# Designing a minibinder against a Pseudomonas DUF1652 protein

A binder at this site must cover hydrophobic side chains on a β-sheet while accommodating exposed backbone groups and the polar residues of a neighbouring helix and loop. The target is a DUF1652 domain-containing protein from Pseudomonas, possibly just one domain of it, and the binder has 80 residues. Nothing here is measured: the structures are computed, and changes in binding reflect how a prediction model rates each variant's interface.

Target sequence: MKDYALSDLEIQNLLERALLPDVCMCLCKGDALTVTLIRQNDPGTSVSLGNISMQSLQSSRSIAYLVGELRYLLSVGEKASQRSTERRFGRL

Starting binder: SEEEDEGLSEEERERRRRRRRIMRGILLLLREAGRDPEAEEMLREFLKQYGISRREVRRSMRREGVASSRMERVLERVMQ

Predicted complex (target, then binder):
Amino acid sequence: MKDYALSDLEIQNLLERALLPDVCMCLCKGDALTVTLIRQNDPGTSVSLGNISMQSLQSSRSIAYLVGELRYLLSVGEKASQRSTERRFGRL
Amino acid sequence: SEEEDEGLSEEERERRRRRRRIMRGILLLLREAGRDPEAEEMLREFLKQYGISRREVRRSMRREGVASSRMERVLERVMQ
């Protein structure tokens, strides 16, 4: 049966490509998705968003929104919220 | 370029490229796991989800030149 528009693999592909050059990895447990984004140049900088419903990611618009959220979080809060918290942001 | 003449489709080449990016992420998490227990838990789940074997990780570690005894111990622990 092929009623759903996007498979787990297609969603992963879209996220991975949209977030290049940073490394994006996805965990799927049932309908729950956890996305981890790791800064290419700084492996100590990463963000993970969990409990994302894959059913909510069945449109390009919803995936684009998640991409923007991940990019924002990686650039702003995760450096400060890492265990070390000594990171400095160059953000304006 | 000349490697496109291997008879591999663009889809196959993309799949291999994606696998390498995934493996790079795995190695990065493997390094962090020695300093962050949360990264260790995520690493275990990623290895399971992506169907990545211990052999694949070790091969990637050697290829990237980043193998260490610390990473090896973490790998053994998460792949039990």
């Amino acid at each position: 049966m092929k009623d759903y528009a996007l498979s787990d693999l297609e969603i992963q592909n879209l996220l991975e490509r949209a977030l290049l050059p940073d490394v994006c990895m996805c965990l799927c447990k049932g309908d729950a998705l956890t996305v981890t984004l790791i800064r290419q140049n700084d492996p100590g900088t990463s963000v993970s968003l969990g409990n994302i419903s894959m059913q909510s990611l069945q449109s390009s618009r919803s995936i684009a929104y998640l991409v923007g959220e991940l990019r924002y979080l990686l650039s702003v809060g995760e450096k400060a919220s890492q265990r070390s918290t000594e990171r400095r942001f160059g953000r304006l | 370029s000349e490697e496109e003449d291997e008879g591999l489709s663009e889809e196959e080449r993309e799949r291999r490229r994606r696998r390498r990016r995934i493996m790079r992420g795995i190695l990065l998490l493997l390094r962090e796991a020695g300093r962050d227990p949360e990264a260790e838990e995520m690493l275990r789940e990623f290895l399971k989800q992506y169907g990545i074997s211990r052999r694949e990780v070790r091969r990637s570690m050697r290829r990237e030149g980043v193998a260490s005894s610390r990473m090896e111990r973490v790998l053994e622990r998460v792949m039990q």

The binder's first helix runs from the target's helical Q12 and E16, across M25 and I38 on the sheet, to the loop at P43. Its second helix follows the target strand from M25 to K29. Each round modifies the current lead, initially the starting design, and is compared with it.

## The second helix and the target strand

Round 1 makes the replacement F46N, and computed binding goes down. In the second helix, the phenylalanine ring rests against target M25, C26, L27 and T36. With the smaller, polar asparagine, the model cannot place the binder confidently, suggesting that the starting design relies on this hydrophobic cover.

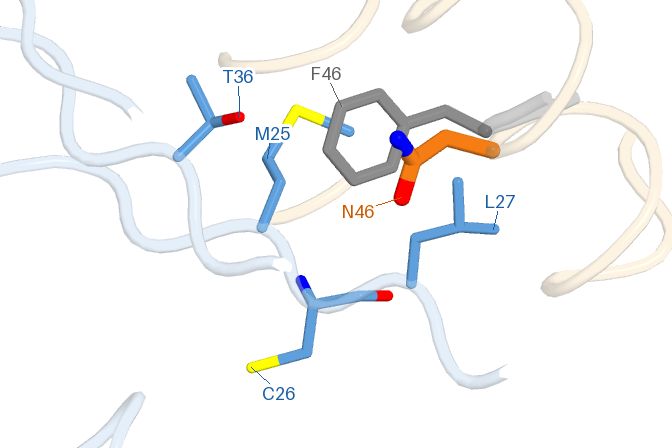
F46N beside target M25, C26, L27 and T36, with the old side chain gray, the new one orange and target residues blue. Throughout, dashed lines are the polar contacts of just the one model drawn; the description keeps to bonds found in a majority of the models.

Round 2 pairs R24K with E45L and leaves predicted affinity about the same. In the first helix, K24 settles against target V23, which arginine only grazes. In the second, L45 still meets target L27 but gives up the glutamate's salt bridge to target K29. The gain and loss may cancel, and the starting design stays the lead.

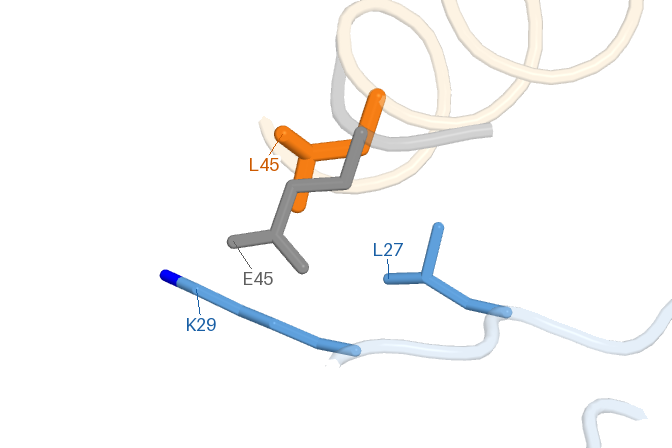
E45L with target L27 and K29.

Round 3 combines I22F, E45V, F46M and Q49L, and comes out behind in the prediction. The original residues cover target M25 and L27, pair with target K29 and, through Q49, hydrogen-bond to the backbone of target C28. Valine and leucine cannot supply those polar interactions, but with no reliable pose the cause remains open.

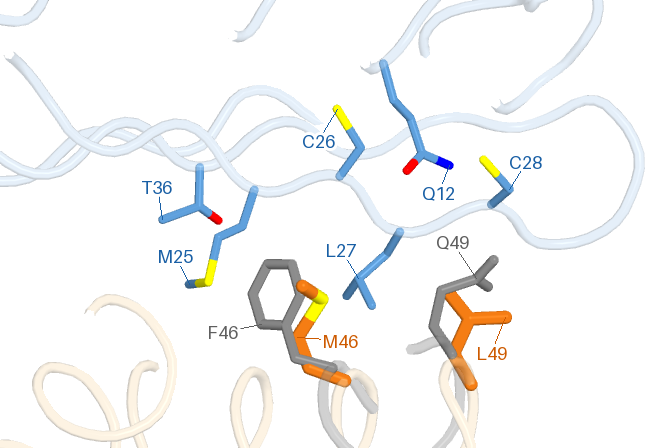
F46M and Q49L, overlaid on the earlier design's pose, with target Q12, M25, C26, L27, C28 and T36.

With R21E, L29I, E45R and F46M, the round 4 variant is expected to be a weaker binder. Binder R21 and E45 originally form salt bridges with target E16 and K29, so both reversals would bring like charges together. The other replacements reshape side chains lying on target M25. Repulsion is plausible, though the binder's placement is too uncertain to confirm it.

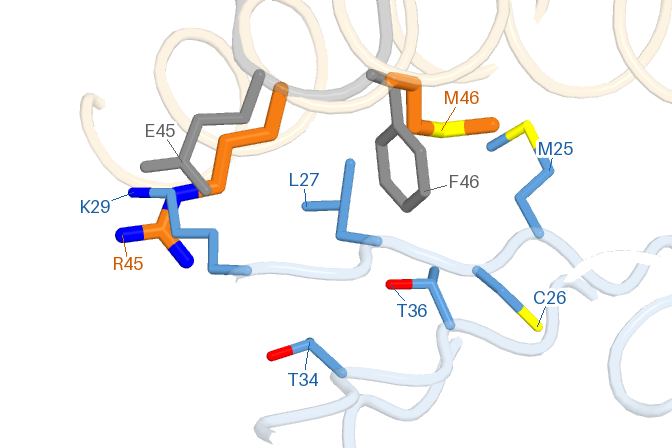
F46M and E45R, superimposed on the earlier design's pose, near target M25, C26, L27, K29, T34 and T36.

## The first helix, from target helix to loop

Round 5 introduces R18H, E32N, E45D and Q49L, and is inferior by the score. Binder R18 reaches target Q12 and E16, whereas histidine is shorter and usually uncharged. Aspartate shortens the reach toward target K29, leucine lacks Q49's hydrogen-bonding amide, and E32 only skirts the target loop to begin with. No dependable pose emerges to separate these effects.

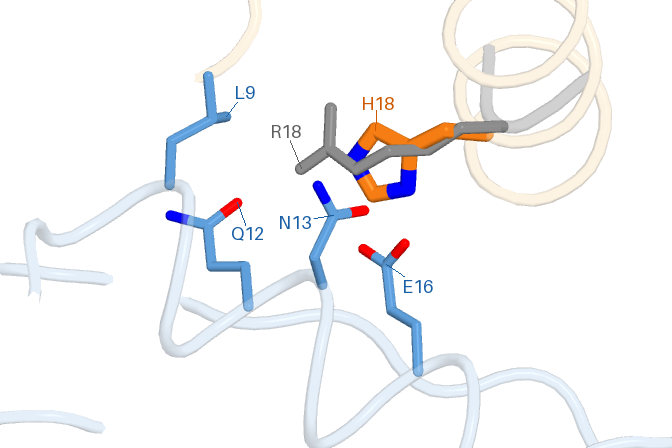
R18H, laid onto the earlier design's pose, with target L9, Q12, N13 and E16.

Predicted affinity is lower for R18N with Y50W in round 6. Asparagine cannot form a salt bridge with target E16, and tryptophan lacks the hydroxyl with which binder Y50 can bond to the backbone of target C26. Either loss could explain why the model finds no convincing arrangement.

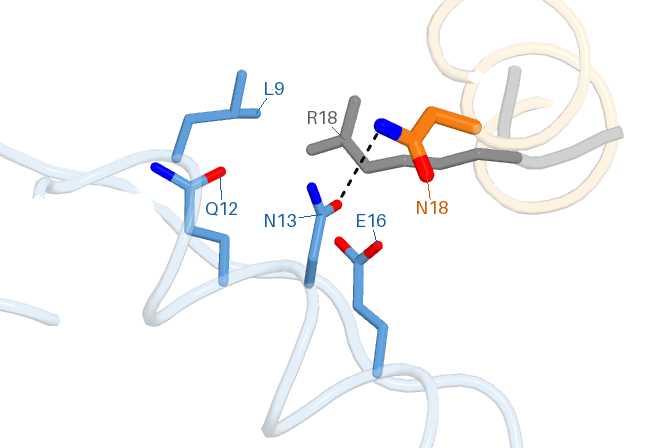
R18N facing target L9, Q12, N13 and E16.

Round 7 makes the replacement L28A, and computed binding goes up sharply. Alanine touches target I38 and P43 just as leucine does, and binder I26 gains contact with target M25. The smaller side chain probably lets the first helix sit more snugly on the sheet. This variant becomes the current lead.

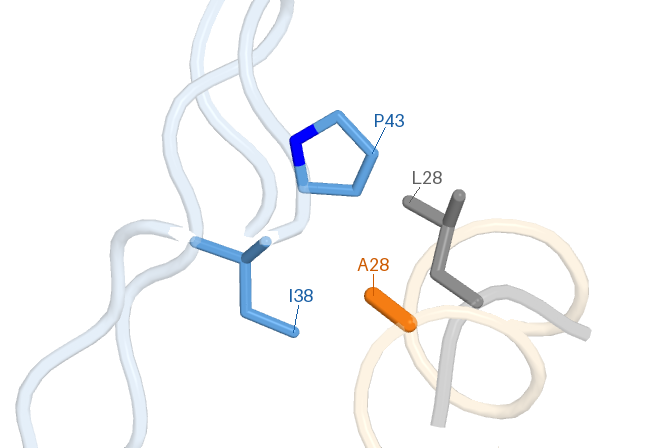
L28A against target I38 and P43.

In round 8, R18K, E38Q and A39I together come out behind in the prediction. K18 preserves the salt bridge to target E16. In the second helix, Q38 loses the glutamate's salt bridge to target R91, while position 39 makes no lasting contact either way. The missing charge pair may matter, but it is not tested alone.

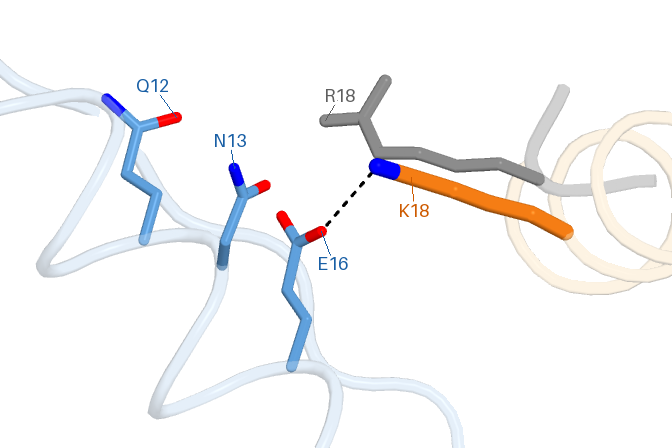
R18K with target Q12, N13 and E16.

## The sheet face and its backbone

Round 9 brings E6A, L27I and M42L, and predicted affinity is higher. Binder positions 6 and 27, in the first helix, have no consistent target contact. In the second helix, M42 lies against target S48, whereas L42 lightly brushes target L27, T34, T36 and S48. Binder Y50 also gains a hydrogen bond to target Q12, perhaps through a small repositioning. All three replacements carry forward, without clear individual credit.

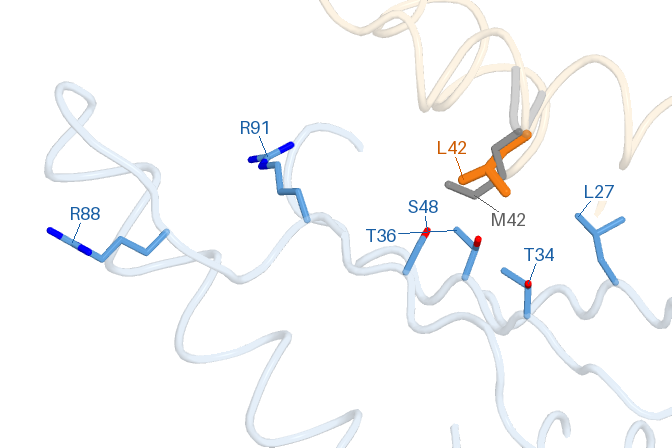
M42L among target L27, T34, T36, S48, R88 and R91.

Q49F, in round 10, is inferior by the score. Phenylalanine keeps the contact with target L27 but loses glutamine's hydrogen bonds to the backbone of target C26 and C28. This stretch of strand appears to need a polar partner as well as hydrophobic cover.

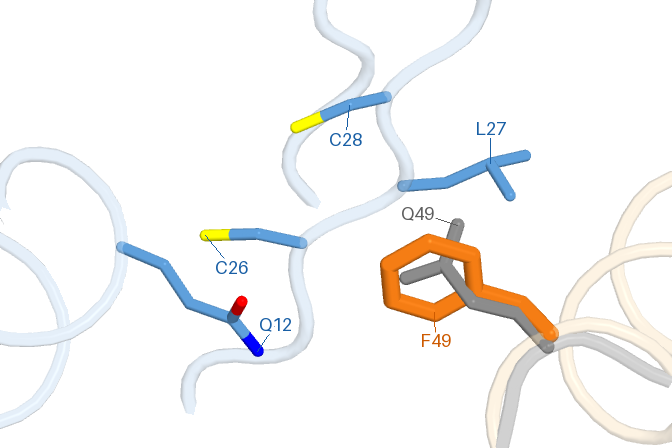
Q49F alongside target Q12, C26, L27 and C28.

Round 11 tries E38D with F46P, and computed binding goes down steeply. Binder E38 has no persistent target contact in the current lead, while F46 still covers target M25, C26, L27 and T36. Proline removes that ring and lacks the backbone NH a helix needs, making it the likelier reason that no trustworthy pose is found.

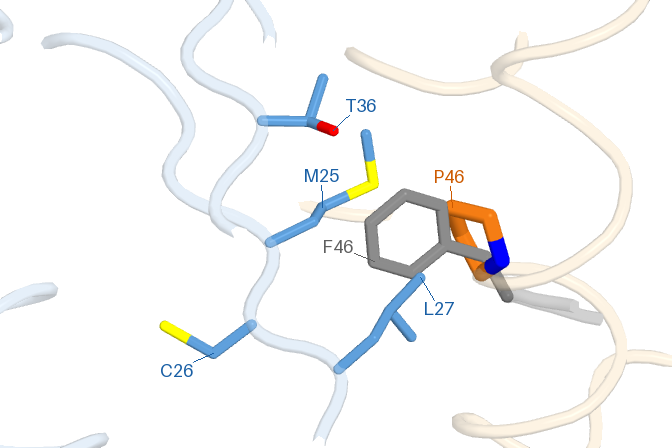
F46P near target M25, C26, L27 and T36.

## The target loop and the adjoining sheet

The round 12 variant, R31M with E32Q, is expected to be a stronger binder. The original residues, late in the first helix, only graze the target loop. M31 now rests on target P43, and Q32 hydrogen-bonds to the P43 backbone and to target S46. Methionine suits proline's nonpolar ring, and glutamine can donate hydrogen bonds where glutamate cannot. Both join the lead.

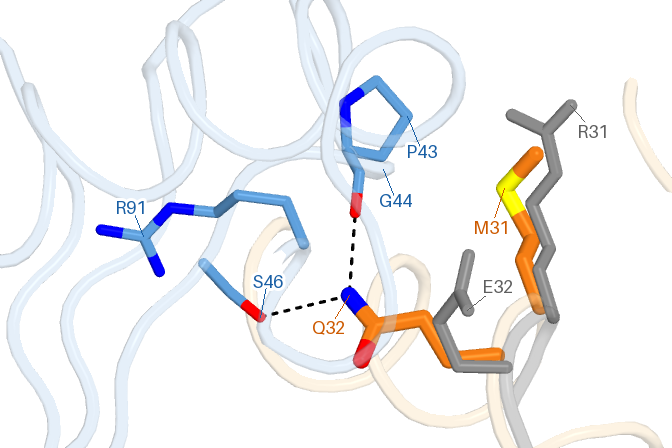
E32Q and R31M with target P43, G44, S46 and R91.

Round 13 combines E14K, G25A, L29I and Q49R, and falls far behind in the prediction. Binder position 14 stays clear of the target. A25 presses on target V23, M25 and I38, which glycine hardly reaches, and I29 contacts target I38 instead of M25. R49 trades the strand's backbone hydrogen bonds for a bond to target Q12. The pose shifts: binder R21 moves from target L20 to V23, and binder I26 and A28 lose their contacts with the sheet. Crowding at position 25 and the lost backbone bonds are both plausible causes.

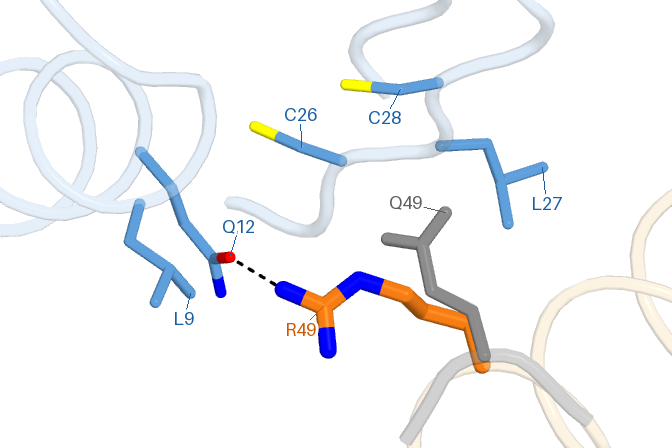
Q49R with target L9, Q12, C26, L27 and C28.

In round 14, F46N, I52V and Q80S leave computed binding essentially unchanged. N46 retains target M25 and L27 but not C26 or T36, and binder I22 gains contact with target M25. Binder loop positions 52 and 80 make no steady contact. Unlike in round 1, the pose survives without the ring, perhaps because the first helix is now better anchored. The lead stays as it is.

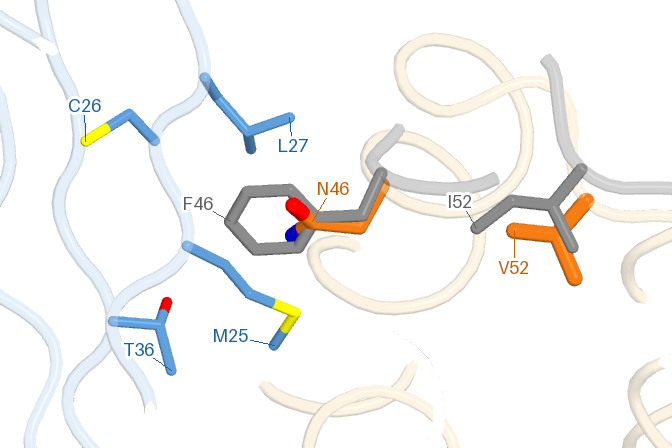
F46N and I52V, with target M25, C26, L27 and T36.

Predicted affinity is much lower in round 15, with I26L, M31W, Q32M and E45L. Binder L26 still meets target M25, but W31 loses hold of target P43, M32 cannot make glutamine's hydrogen bonds, and L45 forfeits the salt bridge to target K29. Since E45L is tolerated in round 2, the losses at the loop are the stronger suspects.

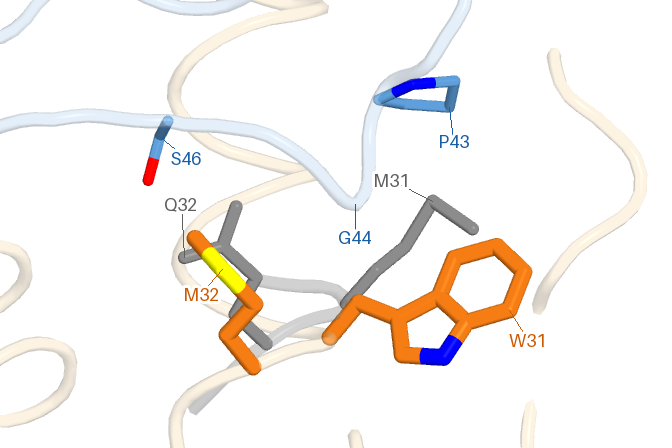
Q32M and M31W by target P43, G44 and S46.

Round 16 restores starting residues through A28L, M31R and Q32E, and is markedly inferior by the score. Binder L28 still touches target I38 and P43, and R31 lies against P43, but E32 loses the hydrogen bonds to target P43 and S46. This agrees with rounds 7 and 12: bulk at position 28 and the missing amide may both contribute.

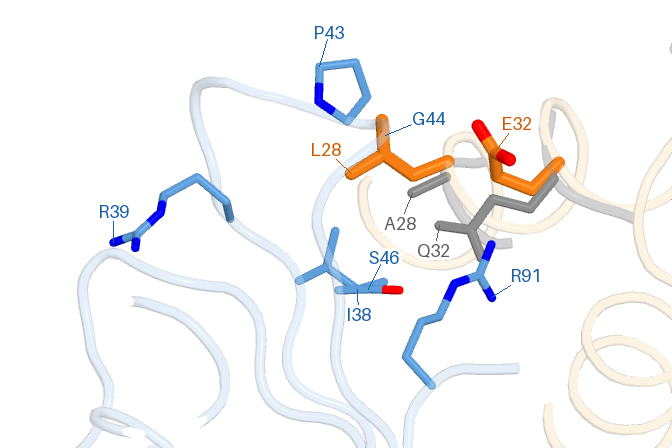
A28L and Q32E amid target I38, R39, P43, G44, S46 and R91.

Round 17 makes G34V, A39K, F46N and R70E, and comes out ahead in the prediction. Binder positions 34 and 70, in the first and fourth helices, have no regular target contact, and K39 only brushes target S46. N46 again meets target M25 and L27, binder I22 gains target M25, and Q49 loses its bond to the target C26 backbone. These contacts do not explain the gain. All four replacements enter the lead.

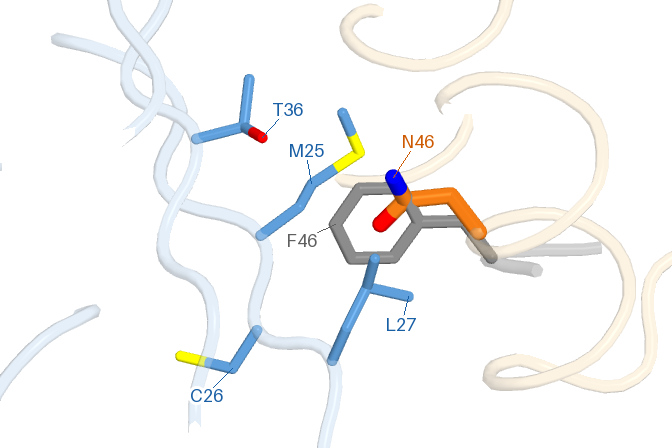
F46N next to target M25, C26, L27 and T36.

With Q32N, L42N and N46V in round 18, the design is expected to be a much weaker binder. N32 keeps an amide but loses the hydrogen bonds to target P43 and S46, probably because it is too short. N42 remains in light contact with the sheet, V46 only skims target M25 and L27, and binder L29 loses target M25. Q49 regains its bond to the target C26 backbone, evidently without compensating.

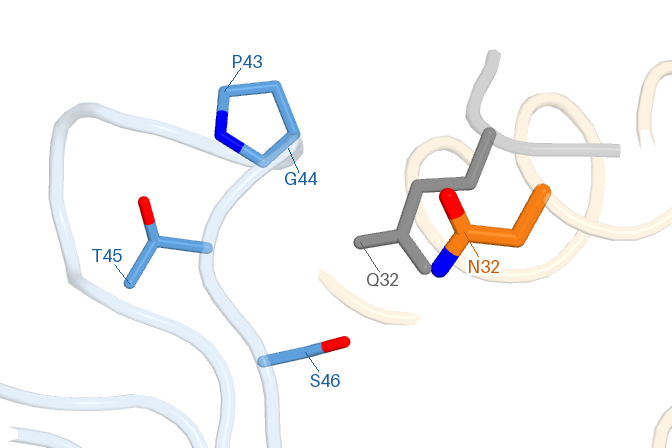
Q32N with target P43, G44, T45 and S46.

## The complete interface

The round 17 design is the best overall, with a confidently modelled interface and predicted affinity far above the start. It carries E6A, L27I, L28A, R31M, E32Q, G34V, A39K, M42L, F46N and R70E.

Final binder: SEEEDAGLSEEERERRRRRRRIMRGIIALLMQAVRDPEKEELLRENLKQYGISRREVRRSMRREGVASSEMERVLERVMQ

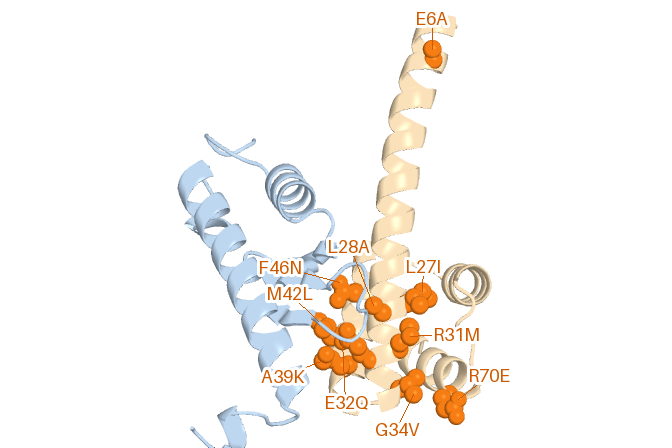
The final complex, with the target pale blue, the binder pale orange and side chains that differ from the start as orange spheres.

The predictions favor a closely seated first helix. Binder I22, I26 and L29 give hydrophobic cover to target M25, while a small alanine at position 28 fits against target I38 and P43. At the target loop, they favor methionine at binder position 31 and glutamine at 32, an amide long enough to reach the P43 backbone and S46. At the other end, binder R18 pairs with target E16 and R21 rests on target L20.

Along the target strand, the favored design keeps binder Q49 and Y50 for backbone hydrogen bonds to target C28 and C26. Binder E45 pairs with target K29, though that bridge may be dispensable. Position 46 depends on context: phenylalanine is preferred in the starting design, while asparagine serves in the later ones.

The clearest things to avoid are leucine's bulk at binder position 28 and phenylalanine in place of Q49. Evidence from combined replacements also argues against proline in the second helix, charge reversals facing target E16 or K29, enlarging binder G25, and shorter, acidic or nonpolar substitutes for Q32.